User: The target is a bacterial thioesterase domain-containing protein: MADSEQDKRDRLARQFIEALPFARALGLELTRIGEGEAEITLPWRDDLVGDPEAGVIHGGAVSALMDTCGGAAVMSHADVPAGTATLDLRLDYMRPATPGQALRAVAHCYHVTRSVAFMRAEAFDDDASRPVAAATGAFTVER
The starting nanobody, numbered sequentially like the target, is: QVQLQESGGGLVQPGGSLRLSCAASGTTVGDGTMGWYRQAPGKERELVASITIASFTEYAESVEGRFTISRDNVKNTLYLQMNSLKPEDTAMYYCRDNRSGSWGQGTQVTVSS

Advisor: All structures and binding outcomes here are computed predictions, not measurements.

User: The first mutation is S100D, in CDR3, where the binder's Ser100 has no steady target contact. How does it fare against the starting design?

Advisor: It is predicted to fare worse, so the starting design stays the parent, the best so far. The variant has no reliable pose, leaving the loss unexplained.

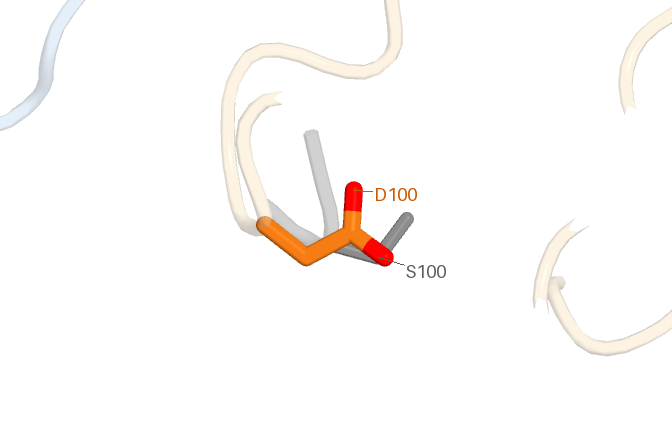
S100D, with the old side chain gray and the new orange; target residues, blue in close-ups, are too distant to appear. Dashes in these pictures mark polar contacts in a single prediction; the text goes by what most predictions agree on, which may be fewer bonds.

User: Next is D31Q+T52S+E58D. In CDR1, Asp31 packs against and salt-bridges the target's Arg120. In CDR2, Thr52 grazes target Arg104 and Val106, and Glu58 salt-bridges that Arg104. Should I expect binding to change?

Advisor: Yes, for the better in the prediction, and this becomes the parent. Gln31 keeps the packing without the salt bridge, and Ser52 settles against target Val106. Asp58 pairs with target Arg32 instead, despite the like charge of nearby Glu39. The binder's Phe56 also reaches target Ile33, and its Thr57 gains a backbone hydrogen bond to target Arg32. Smaller side chains may let CDR2 sit closer, but no single mutation can be credited.

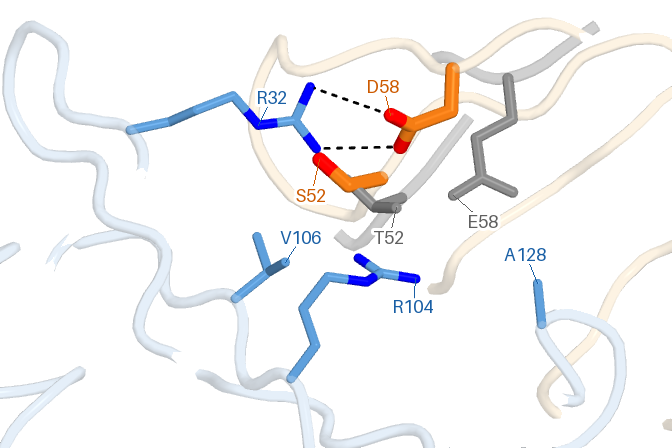
E58D and T52S with target Arg32, Arg104, Val106 and Ala128.

User: In T33Q+I53T+R99T, Thr33 hydrogen-bonds to target Glu122 and rests on Phe124; Ile53 lies against target Val106, Arg120, Ala121 and Glu122; and Arg99 brushes target Met94. Before I order it, does it bind better or worse?

Advisor: Far worse by prediction, with no credible pose. Disturbing Thr33 or Ile53 is a plausible cause, though the effects can't be separated.

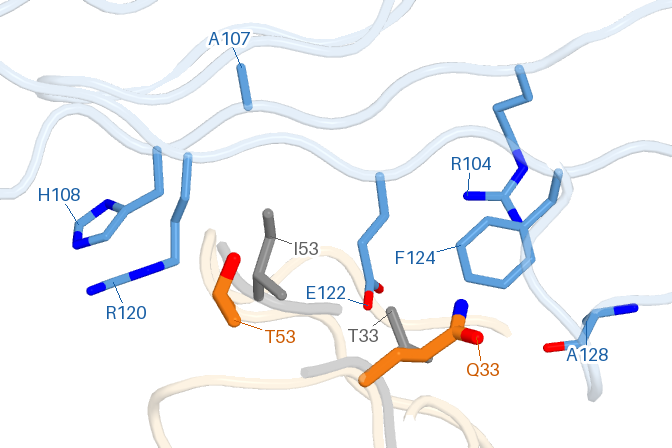
I53T and T33Q overlaid on the parent's pose, with target residues including Arg120, Glu122 and Phe124.

User: Does binding survive Q31E+N98H+R99F? Gln31 leans on target Arg120, Asn98 hydrogen-bonds to the target's Ala128 backbone and touches its Ser129, and Arg99 skims target Met94.

Advisor: No, predicted binding weakens sharply, and no dependable pose remains. Rings may crowd CDR3, but any of these mutations could be responsible.

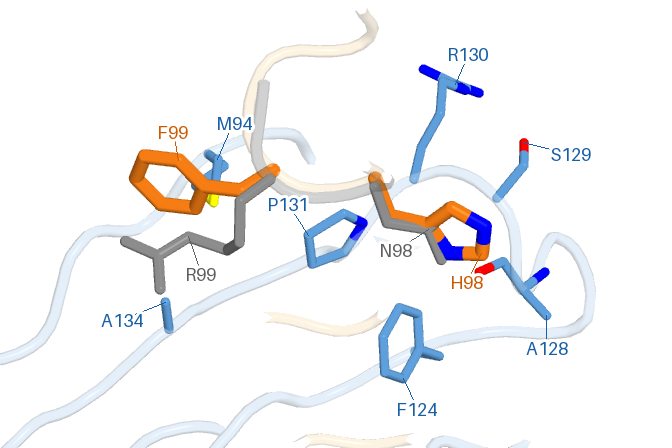
N98H and R99F with target residues including Met94, Ala128 and Ser129.

User: If the binder carried only R99M, replacing the arginine that grazes target Met94, would binding get stronger?

Advisor: No, it is expected to stay about the same, so the parent stands. Met99 has no steady contact, while the binder's Asn98 picks up target Pro131. The arginine seems to contribute little in this parent.

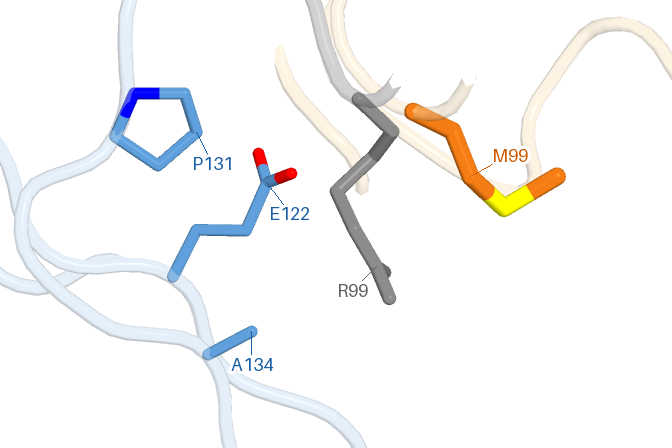
R99M with target Glu122, Pro131 and Ala134.

User: S52P replaces the serine resting on target Val106. Is binding up, down or flat?

Advisor: Steeply down in the prediction, with no trustworthy pose. Proline restricts the backbone and removes an amide hydrogen, which may distort CDR2.

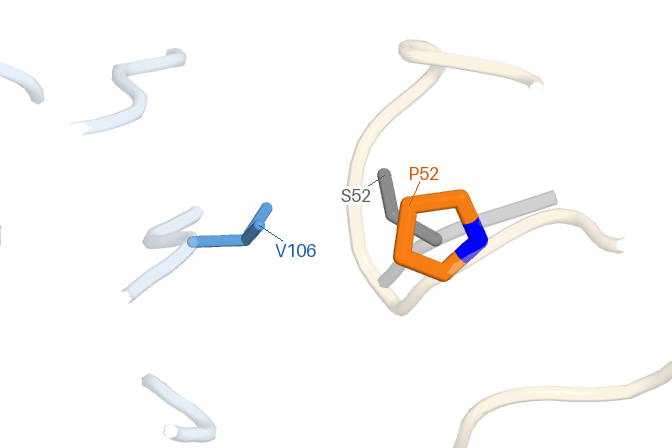
S52P with target Val106.

User: How does T57S fare? Thr57 makes a backbone hydrogen bond to target Arg32.

Advisor: It is predicted to fare about equally and isn't kept. Ser57 makes the same bond, so the lost methyl group probably matters little.

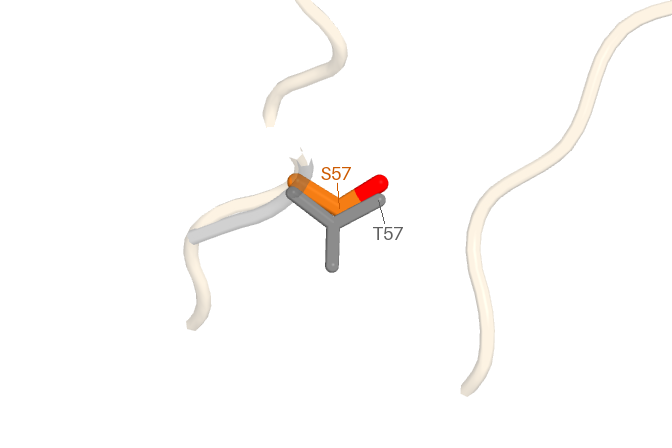
T57S, with no target residue near enough to draw.

User: G32S alters a CDR1 glycine that just reaches target Glu122. Does it leave binding intact or change it?

Advisor: Modelled binding changes for the better, making this the parent. Ser32 also only grazes that glutamate, so its contacts don't explain the gain. Replacing a flexible glycine may steady the loop.

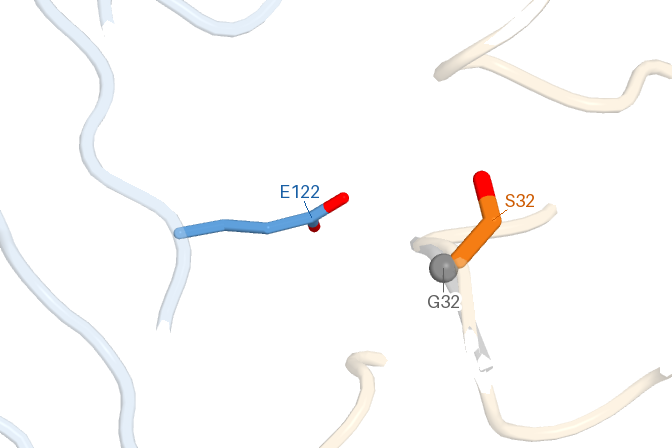
G32S with target Glu122.

User: I'm considering ordering S55K, where Ser55 hydrogen-bonds to target Glu37. Better or worse?

Advisor: Much worse; predicted binding drops. Lys55 lies against the glutamate but forms neither a hydrogen bond nor a salt bridge. Despite its complementary charge, lysine is probably too long to pair with so close a neighbor.

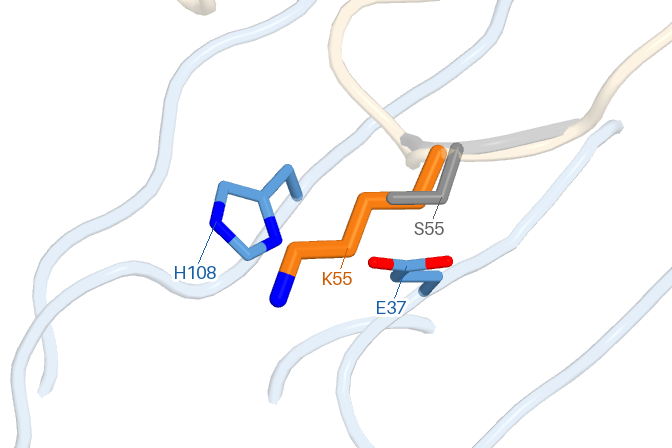
S55K with target Glu37 and His108.

User: Does binding survive R99M in the current parent? Here Arg99 packs against target Met94 and Glu122, salt-bridging the latter.

Advisor: No, it is predicted to weaken. Met99 touches target Met94 but loses Glu122. The same mutation was neutral earlier, probably because that parent had no salt bridge here to lose.

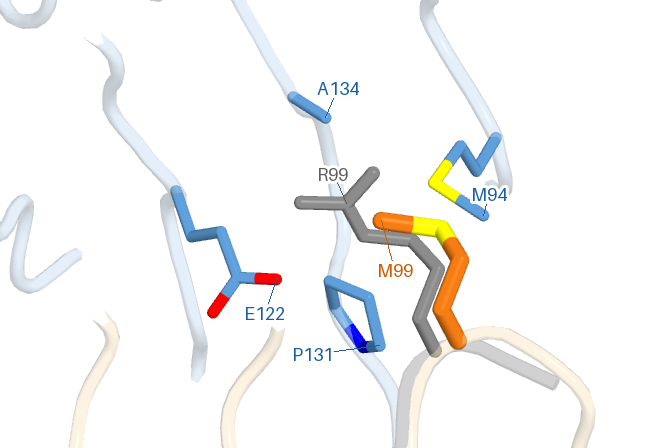
R99M with target Met94, Glu122, Pro131 and Ala134.

User: Would S32F, at the serine lightly touching target Glu122, strengthen binding?

Advisor: No, computed binding stays about level, and Ser32 is retained. Phe32 still only brushes the glutamate. The binder's Asn98 trades its hydrogen bond to target Ala128 for one to Glu122 and touches Pro131. Binder Gln31 loses target Arg120, binder Arg96 loses its bond to the target's Ser129 backbone, and binder Asp58 nears the like-charged target Glu39. These shifts may cancel out.

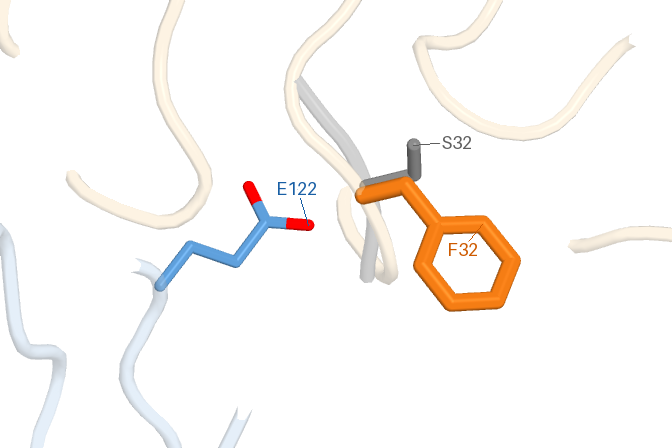
S32F with target Glu122.

User: Up, down or flat for S55D, replacing the serine hydrogen-bonded to target Glu37?

Advisor: Far down, by prediction. Asp55 puts a negative charge beside the glutamate, probably replacing a hydrogen bond with repulsion. Together with lysine, this suggests the site suits a small, neutral donor.

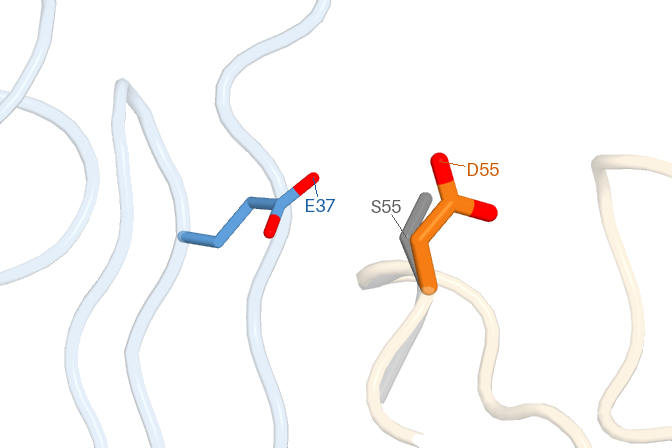
S55D with target Glu37.

User: How does D58N compare with the parent, whose Asp58 salt-bridges target Arg32?

Advisor: It is predicted to fare far worse, and can't be placed with confidence. Asparagine is similar in size but neutral, which points to the charge as what matters.

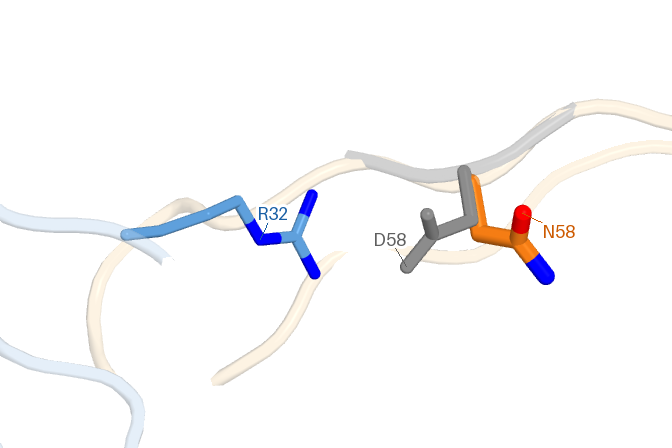
D58N overlaid on the parent's pose, with target Arg32.

User: F56H changes the ring lying across target Arg32, Ile33, Glu37, Ala38, Glu39 and Val106. Should I expect binding to hold or change?

Advisor: Expect a large change for the worse, with no reliable pose predicted. Histidine is smaller and more polar, and probably covers these target strands less well.

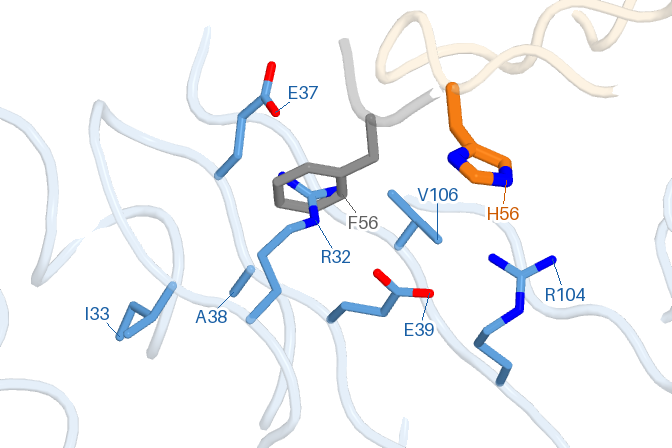
F56H with target residues including Arg32, Glu37, Glu39 and Val106.

User: And if I order F56Y, at that same ring, is binding better or worse?

Advisor: Far worse in the prediction, again without a convincing pose. Tyrosine adds only a hydroxyl, so the site may lack room for it or a partner to offset burying it.

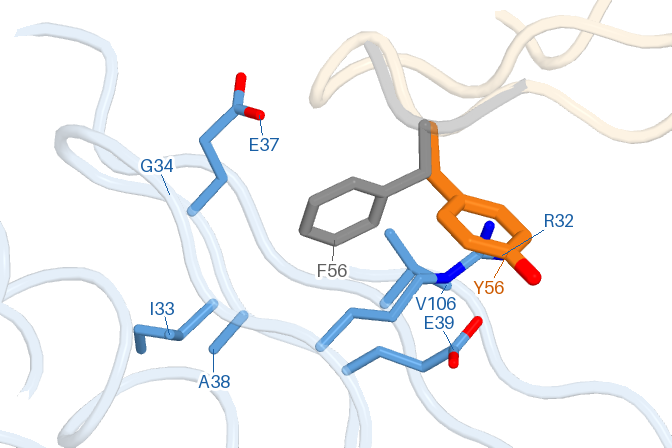
F56Y overlaid on the parent's pose, with target residues including Ile33, Gly34, Glu37 and Ala38.

User: Does binding come through S52G intact? In this parent, Ser52 only skims target Val106.

Advisor: No, modelled binding weakens greatly, and the pose is uncertain. So light a contact hardly explains that. Since proline also does badly, serine may help hold CDR2 in shape.

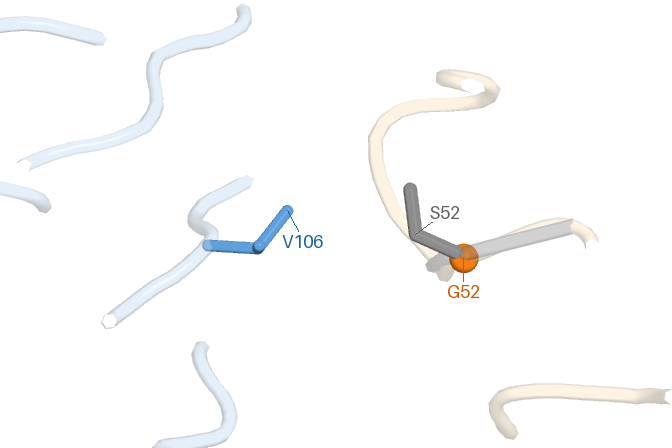
S52G overlaid on the parent's pose, with target Val106.

User: Would Q31G+S32Y+T33F make binding stronger? Gln31 rests on target Arg120, Ser32 grazes target Glu122, and Thr33 hydrogen-bonds to that glutamate and touches target Phe124.

Advisor: No, it is predicted to weaken severely instead, leaving no dependable pose. Phenylalanine can't supply Thr33's side-chain hydrogen bond, and glycine may loosen CDR1, but neither effect is isolated.

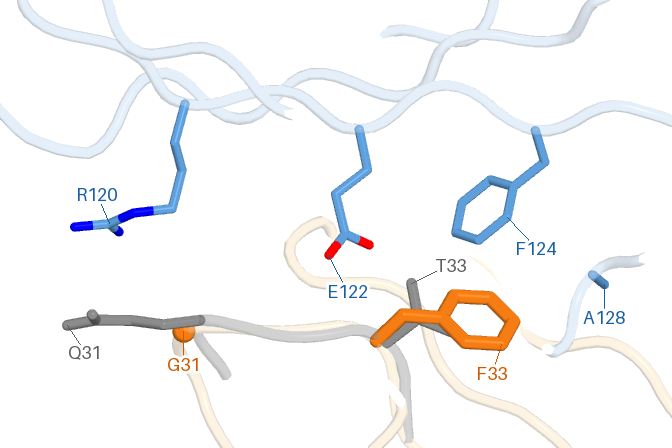
T33F and Q31G overlaid on the parent's pose, with target Arg120, Glu122, Phe124 and Ala128.

User: N98S replaces the asparagine that bonds to the target's Ala128 backbone and touches its Ser129. Up, down or flat?

Advisor: Strongly up in the prediction, and it is carried forward. Ser98 gives up the hydrogen bond but packs against target Phe124 as well as Ser129. The shorter side chain may let CDR3 fit more snugly.

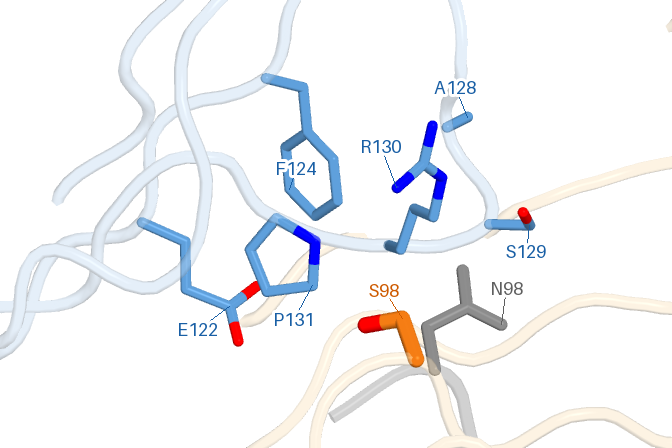
N98S with target residues including Phe124, Ala128 and Ser129.

User: Which design is best overall, and what does this target want?

Advisor: The best carries D31Q+G32S+T52S+E58D+N98S. It has a confidently modelled interface and is predicted to bind far better than the start: QVQLQESGGGLVQPGGSLRLSCAASGTTVGQSTMGWYRQAPGKERELVASISIASFTDYAESVEGRFTISRDNVKNTLYLQMNSLKPEDTAMYYCRDSRSGSWGQGTQVTVSS

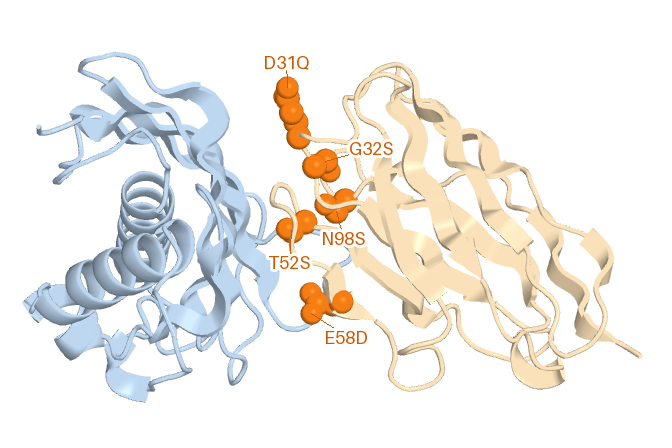
The final complex, with the target pale blue, the binder pale orange and mutated side chains as orange spheres.

The predictions favor an interface centered on the binder's CDR2. Hydrophobic Ile53 and Phe56 cover the target strands around Val106, Ser55 hydrogen-bonds to target Glu37, and negatively charged Asp58 pairs with target Arg32, which also takes a backbone hydrogen bond from binder Thr57. Serine suits position 52, perhaps by shaping the loop.

In CDR1, they favor keeping Thr33 against target Glu122 and Phe124, with serine rather than glycine at 32. In CDR3, they favor a small Ser98 against target Phe124 and Ser129, while binder Arg96 bonds to the latter's backbone. Arginine is the safer choice at 99, though its value depends on the parent.

On the binder, the predictions argue against lysine or aspartate at 55, polar rings at 56, proline or glycine at 52, losing the charge at 58, and aspartate at 100.